# Nanobody variants against a bacterial HMA domain-containing protein

The target was a bacterial HMA domain-containing protein: MATTHYKTNLKCNGCIAAVMPSLDAIEGLTAWEVDLASPEKELTAEINSEEVSEKIITAFSEAGYEASRK

The starting nanobody, numbered sequentially along its chain: EVQLVESGGGVVQPGGSLRLSCAASGFDISSNPMYWYRQAAGIERELIARIDTKDDTYYVDSVKGRFTISRDNSENTMYLQMNSLRAEDTGLYYCAATLLNDESLMVRGYWGQGTLVTVSS

Computed backbone of the complex, before any changes:
């Protein structure tokens, strides 16, 4: 298990609702949370393999948002 | 402990109606945005309805005029009234919430387990 961090372009609580289905579909993403107060709108994710990190980035892209690993 | 429990799903004929319930525990539904999503076979869950803390609502075009989201704060329960159901409404229906943690100030999403709605003749 690893804790990983991503900067995102999420801008509001409603934006989180848009990415939730894509994130929930990722096997190996065991927990996530978002700091909307931070300038980078940081997502923190607990992953069980490094391959999950790319799936997170893809999930944001498919939902119309962006994420990049810090 | 945050929990969301959906109920009210079932089998109904086209043109029929169902009312889904989402009983929440561990947080106050009046203080957080609440959502309904649905998932048809072979596709990703889609947001279909939202109600915010001011009771302003949003619906995806395919359900506008047929579905009504509401909540009963005294029962801590959200509802989805579904009328004029169509075959394409068949799927798993999930309630969801986005909650701010008072200590960490982080926002986290929570899902219920889903309740199945089948519209068939």
């Amino acid at each position: 298990m690893a804790t990983t961090h991503y900067k995102t372009n999420l801008k509001c609580n409603g934006c989180i609702a848009a990415v939730m289905p894509s994130l929930d579909a990722i096997e190996g993403l065991t927990a996530w949370e978002v700091d909307l107060a931070s300038p980078e709108k940081e997502l923190t994710a607990e992953i069980n393999s490094e391959e999950v990190s790319e799936k997170i980035i893809t999930a944001f892209s498919e939902a119309g948002y962006e994420a990049s690993r810090k | 402990e945050v929990q969301l429990v959906e109920s009210g799903g079932g089998v109904v004929q086209p043109g029929g109606s169902l009312r889904l319930s989402c009983a929440a525990s561990g947080f106050d539904i009046s203080s957080n945005p609440m959502y309904w999503y649905r998932q048809a076979a072979g596709i990703e869950r889609e947001l279909i309805a939202r109600i915010d803390t001011k009771d302003d609502t949003y619906y995806v075009d395919s359900v506008k005029g047929r579905f009504t989201i509401s909540r009963d704060n005294s029962e801590n329960t959200m509802y989805l009234q579904m009328n004029s159901l169509r075959a394409e409404d068949t799927g798993l229906y999930y309630c969801a919430a986005t909650l701010l943690n008072d200590e960490s100030l982080m926002v986290r999403g929570y899902w219920g387990q889903g309740t199945l709605v089948t519209v068939s003749s």

All structures and binding outcomes below were computed, and none was measured.

## Design 1: Y35->L and A96->W

The binder's Y35, in CDR1, rested on target A17, while A96 in CDR3 only grazed target M20. Carrying Y35->L and A96->W, the binder was predicted to bind less well than the parent sequence (the best so far, here the start). No reliable complex emerged. Losing an aromatic ring or adding bulk near the target helix could each have been responsible.

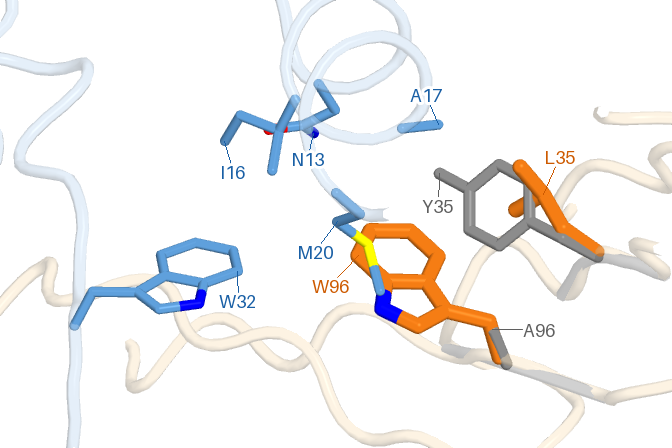
Y35->L and A96->W laid onto the parent's pose, with old side chains gray, new ones orange, and target N13, I16, A17, M20 and W32 blue. In every panel, a dashed line is a polar contact in that particular model; the text goes by what most predictions agree on, which may be fewer bonds.

## Design 2: Y35->G and V107->T

Binder Y35 lay on target A17, and binder V107 sat against target I16 and L36 while pairing its backbone with V34. The modelled interface after Y35->G and V107->T was plausibly less stable. The binding mode was uncertain, but glycine removes the ring entirely, and threonine probably put a hydroxyl among hydrophobic side chains.

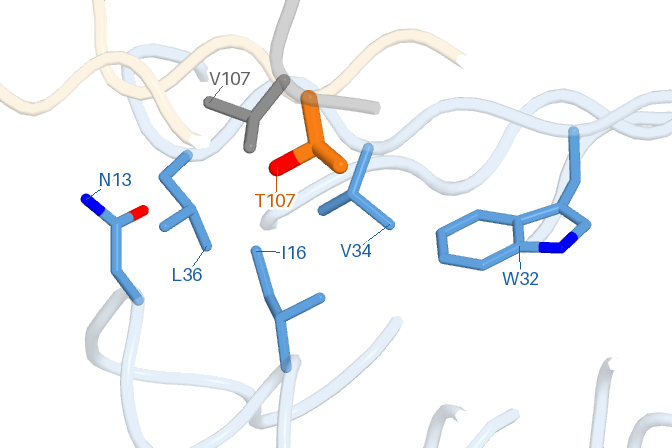
V107->T with target N13, I16, W32, V34 and L36.

## Design 3: A97->G and R108->N

In the binder's CDR3, A97 brushed target M20 and R108 formed a salt bridge with target E33. My reading of the prediction was that A97->G with R108->N weakened binding. The variant could not be placed with confidence. Asparagine lacks the charge for that bridge, and glycine may have loosened the base of the loop.

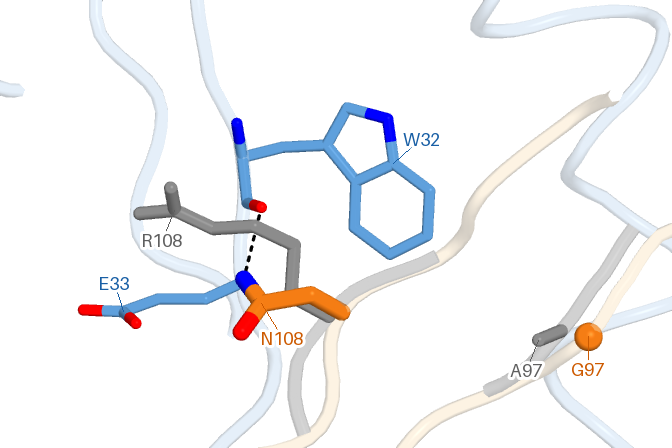
R108->N and A97->G with target W32 and E33.

## Design 4: T98->Y and L105->W

Binder T98 leaned on target I16, and binder L105 just reached target D35. So, the T98->Y and L105->W variant versus the parent sequence: the variant was predicted to bind more weakly. Two large rings may have been hard to accommodate, although there was no trustworthy pose to check.

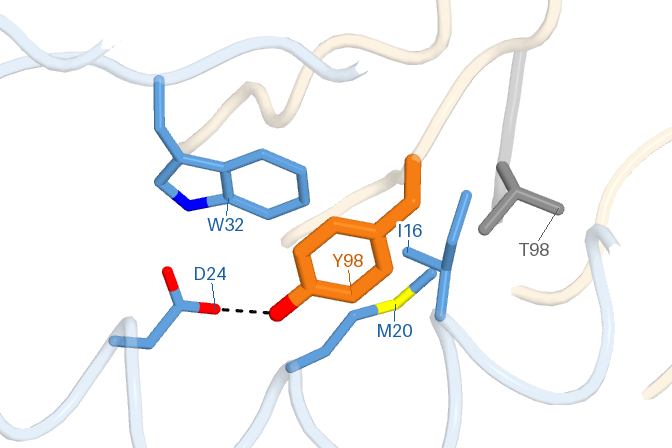
T98->Y with target I16, M20, D24 and W32.

## Design 5: A96->V and V107->W

Binder A96 skimmed target M20, while binder V107 met target I16 and L36 and hydrogen-bonded to the V34 backbone. A96->V with V107->W was predicted to reduce affinity compared with the parent sequence. The new contacts were unresolved. I suspect tryptophan overfilled the space at 107, but its effect was not isolated.

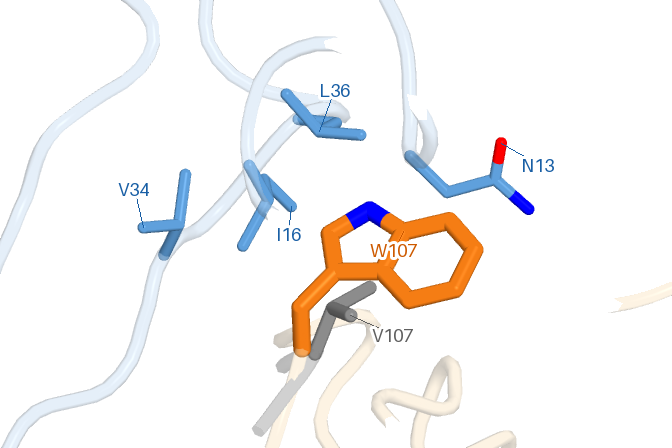
V107->W with target N13, I16, V34 and L36.

## Design 6: L99->V

The binder's L99, in CDR3, had no lasting contact with the target. Should the binder carry L99->V, the prediction ran, its affinity would rise sharply. This became the parent sequence.

V99 made no steady contact either, but binder Y35 gained a hydrogen bond to the backbone of target N13, and binder T98 also hydrogen-bonded to N13. The shorter, beta-branched valine may have settled the loop so that nearby hydroxyls lined up with the target helix.

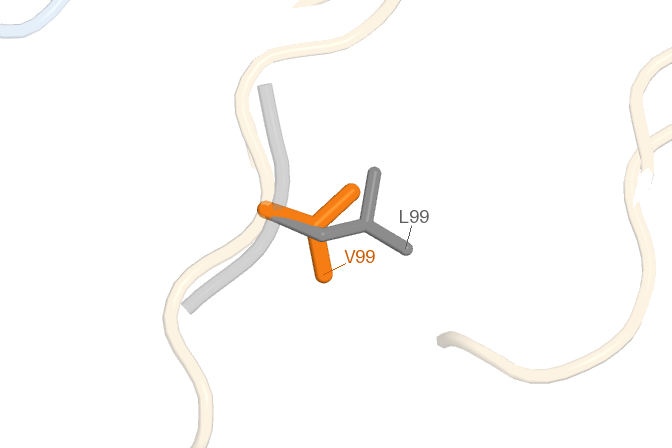
L99->V, with no target residue close enough to draw.

## Design 7: T98->P

Binder T98 now hydrogen-bonded to target N13 and lay against N13 and I16. Carrying T98->P, the binder was impaired in predicted binding relative to the parent sequence. Proline touched target N13, I16 and A17, but the hydrogen bonds to N13 from binder positions 98 and 35 were gone. Proline has no hydroxyl and constrains the backbone, and its extra packing apparently did not compensate.

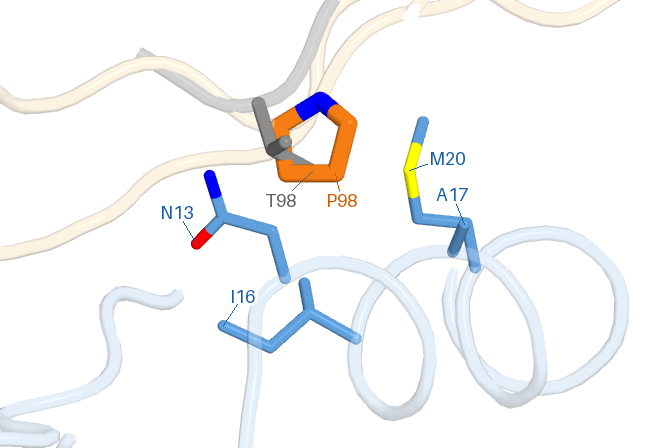
T98->P with target N13, I16, A17 and M20.

## Design 8: P33->N and A97->F

Binder P33, in CDR1, rested against target N13, and binder A97 had marginal contact with target M20. After P33->N and A97->F, the computed interface was plausibly far less stable. With no dependable structure, I can only suggest that phenylalanine was too large for the base of CDR3.

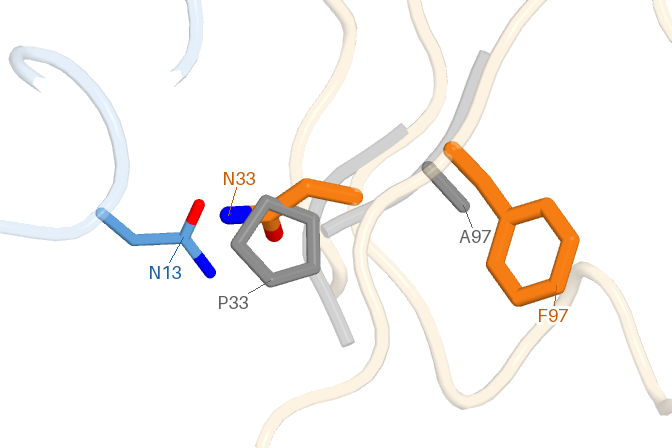
P33->N and A97->F with target N13.

## Design 9: G109->Q

The binder's G109, late in CDR3, lightly touched target M20 and W32. Going by the prediction, my guess was that G109->Q greatly weakened binding.

Glutamine pressed against both residues and the binder shifted. Binder T98 reached target W32, binder L100 met target N13, and binder L105 paired backbones with target L36. However, binder Y35 and Y37 lost their hydrogen bonds to the target helix, and Y37 left target P21. Having no side chain at 109 probably let the binder sit where both tyrosines could engage.

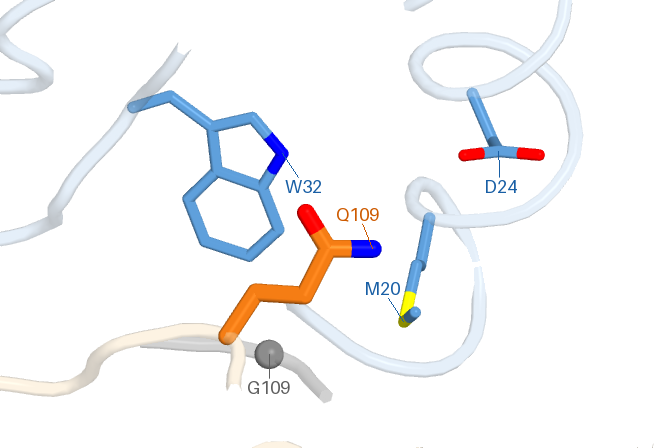
G109->Q with target M20, D24 and W32.

## Design 10: T98->L and M106->T

Binder T98 engaged target N13 and I16, while binder M106 lay along target strand residues E33, V34 and D35. So, T98->L with M106->T versus the parent sequence: the variant bound far more weakly in the prediction.

L98 added contact with target M20 but lost the N13 hydrogen bond, and T106 kept its packing and hydrogen-bonded to target E33. Binder Y35 lost its N13 bond too, and binder E44 lost its packing on target P21 and its bond to S22. These losses seemingly outweighed the gains.

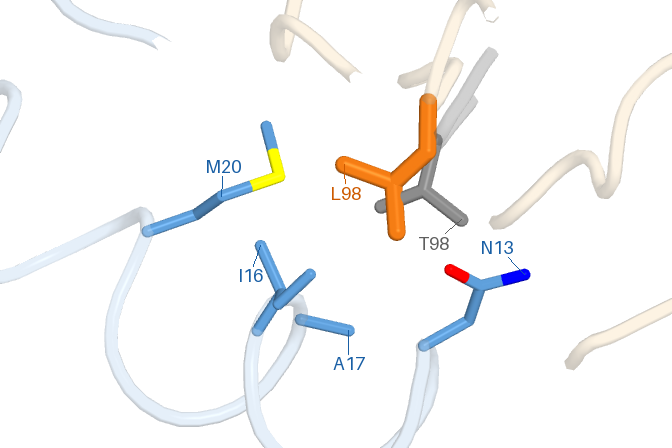
T98->L with target N13, I16, A17 and M20.

## Design 11: P33->V and R108->N

Binder P33 touched target N13, and binder R108 lay against target E33 in a salt bridge. P33->V with R108->N was predicted to cut affinity heavily compared with the parent sequence. No convincing pose was found. As in design 3, losing the positive charge was a reasonable suspect, again confounded by a second swap.

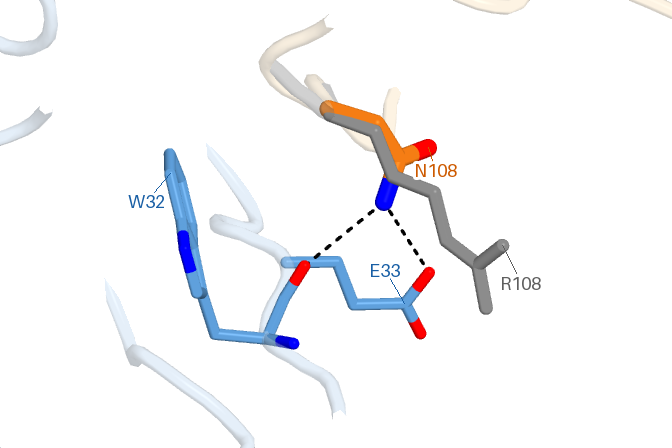
R108->N with target W32 and E33.

## Design 12: M106->T and V107->L

Binder M106 covered target E33 to D35, and binder V107 fitted against target I16 and L36. With M106->T and V107->L in the binder, its affinity was expected to fall steeply.

L107 kept valine's contacts, including the backbone bond to target V34, but T106 reached only target D35. Binder L105 gained contacts with target L36 and A37, while binder T98 stopped packing against target N13. The shorter residue at 106, the longer one at 107, or both may have reseated the loop.

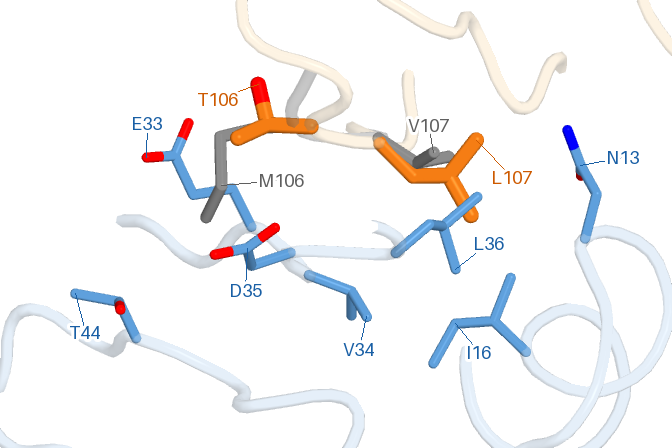
M106->T and V107->L with target residues including I16, E33, V34, D35 and L36.

## Design 13: T98->H and M106->L

Binder T98 contacted target N13 and I16 on the helix, and binder M106 spanned target E33 to D35 on the strand. Carrying T98->H and M106->L, the binder was severely impaired in modelled binding. Its placement was too uncertain to explain why, though a rigid ring and a branched chain may both have been poor shape matches.

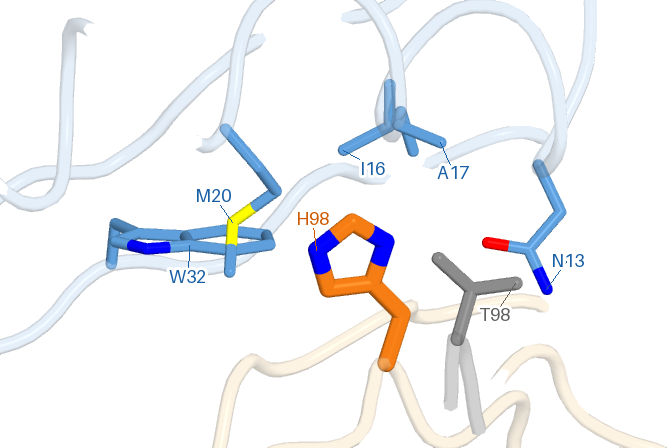
T98->H with target N13, I16, A17, M20 and W32.

## Design 14: D102->E and S104->T

Neither D102 nor S104, in the binder's CDR3, touched the target consistently. The predicted interface after D102->E and S104->T was plausibly more stable, and both swaps entered the parent sequence. The new residues made no steady contact either, so contacts did not explain the gain. An effect on loop shape was one possibility.

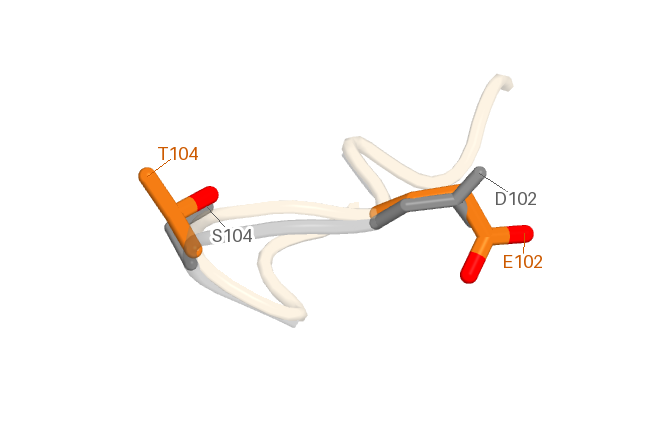
D102->E and S104->T, with no target residue near enough to show.

## Design 15: S31->R and P33->D

In the binder's CDR1, S31 had no regular target partner and P33 sat against target N13. My guess from the computed result was that S31->R with P33->D strengthened binding, and both were carried forward.

R31 found no steady partner, D33 still touched target N13, and binder T98 lost its hydrogen bond to N13. Aspartate may have suited that polar neighbour, but the contacts gave no clear reason, and neither swap could be credited alone.

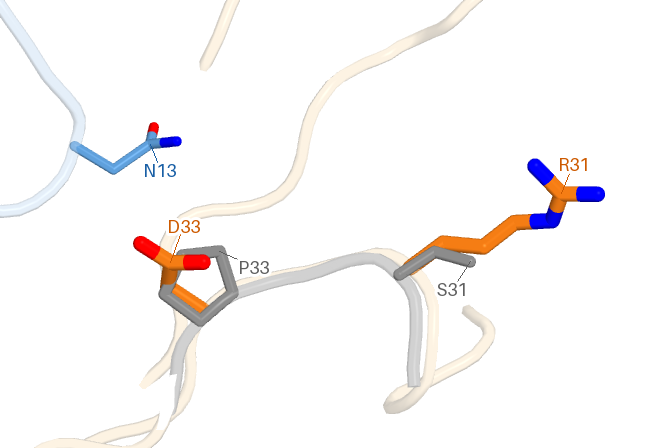
P33->D and S31->R with target N13.

## Design 16: T98->D and L105->Y

Binder T98 still lay on target N13 and I16, and binder L105 grazed target V34 and D35. So, T98->D with L105->Y versus the parent sequence: predicted binding was much weaker.

The binder moved, putting D98 against target M20 and W32, while Y105 met target L36 and A37 and paired backbones with L36. Binder Y35 and Y37 picked up target M20 and D24, respectively, but lost their bonds to the helix backbone, and binder D33 left target N13. A charge in such nonpolar surroundings was probably costly.

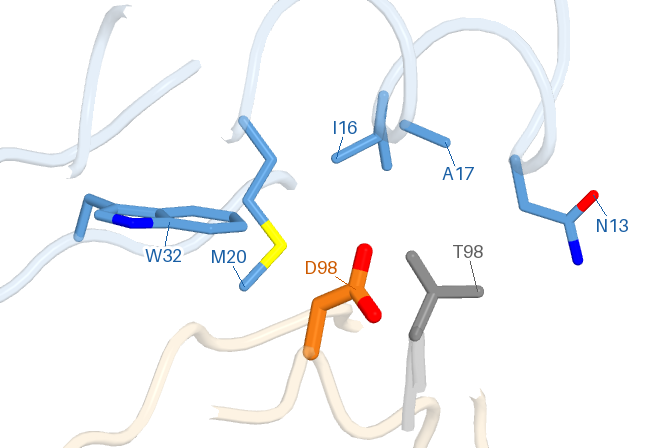
T98->D with target N13, I16, A17, M20 and W32.

## Design 17: T98->L and L105->D

Again, binder T98 started against target N13 and I16, with binder L105 at the edge of target V34 and D35. T98->L with L105->D was predicted to lower affinity compared with the parent sequence.

L98 added target A17, and D105 touched target A37. Binder D33 came off target N13, and binder Y35 lost its bond there. That bond also vanished in design 10, suggesting that leucine at 98 disturbed it.

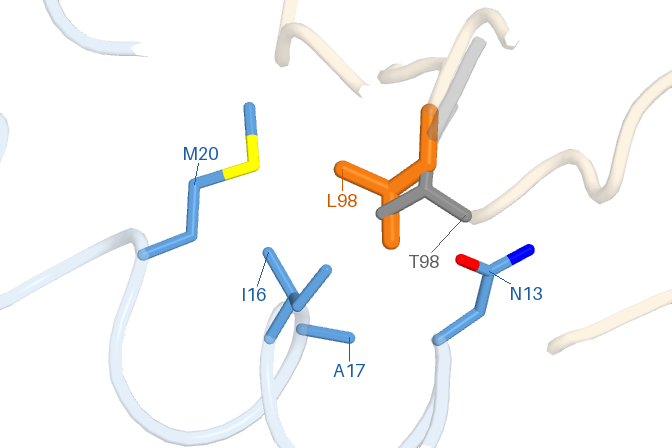
T98->L with target N13, I16, A17 and M20.

## Design 18: R108->L

Binder R108 both packed against target E33 and paired with its charge. Should the binder carry R108->L, its affinity was expected to drop a long way. Leucine still touched E33 but could not form the salt bridge, and a bridge gained between binder R45 and target D24 did not make up for it. This lone swap was the best evidence that charge mattered at 108.

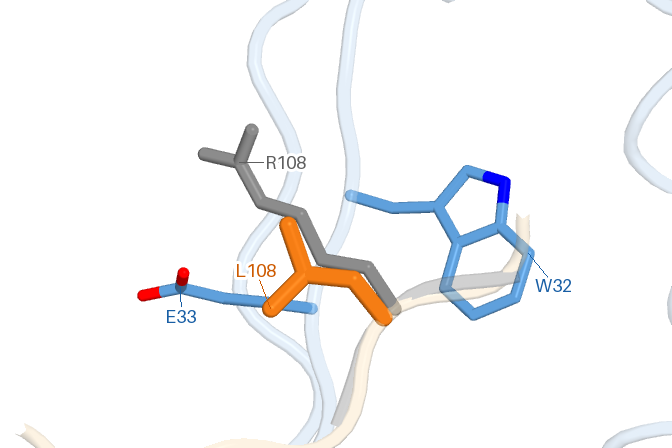
R108->L with target W32 and E33.

## The best design and what this target wants

Design 15 was the best overall, with far better predicted binding than the start. It carried S31->R, P33->D, L99->V, D102->E and S104->T, and its interface was modelled with confidence.

Final sequence: EVQLVESGGGVVQPGGSLRLSCAASGFDISRNDMYWYRQAAGIERELIARIDTKDDTYYVDSVKGRFTISRDNSENTMYLQMNSLRAEDTGLYYCAATVLNEETLMVRGYWGQGTLVTVSS

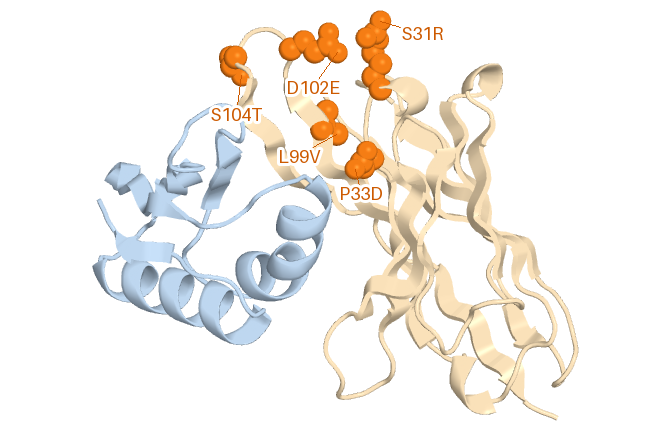
The final complex, with the target pale blue, the binder pale orange and side chains that differ from the start as orange spheres.

Along the target helix, the predictions favored tyrosines at binder positions 35 and 37, hydrogen-bonding to the backbone of target N13 and A17 and resting on A17 and P21. Binder W111, never varied, covered target M20, P21 and D24 and hydrogen-bonded to D24. A small, uncharged threonine suited binder position 98, against target N13 and I16. Every design replacing it fared worse, though only proline was tried alone and its own hydrogen bond appeared dispensable.

Along the target strand, they favored a long, flexible methionine at binder position 106 over target E33 to D35. Next to it came a compact valine at 107, against target I16 and L36 and backbone-paired with V34, and a positive arginine at 108 facing target E33.

In the binder's supporting positions, they favored valine at 99, glycine at 109, and the pairs E102 with T104 and R31 with D33. They argued against removing the charge at 108, adding bulk at 109 and, less certainly, placing large rings at 96, 97 or 107. New contacts never paid off when they came with the loss of binder Y35's hydrogen bond to target N13.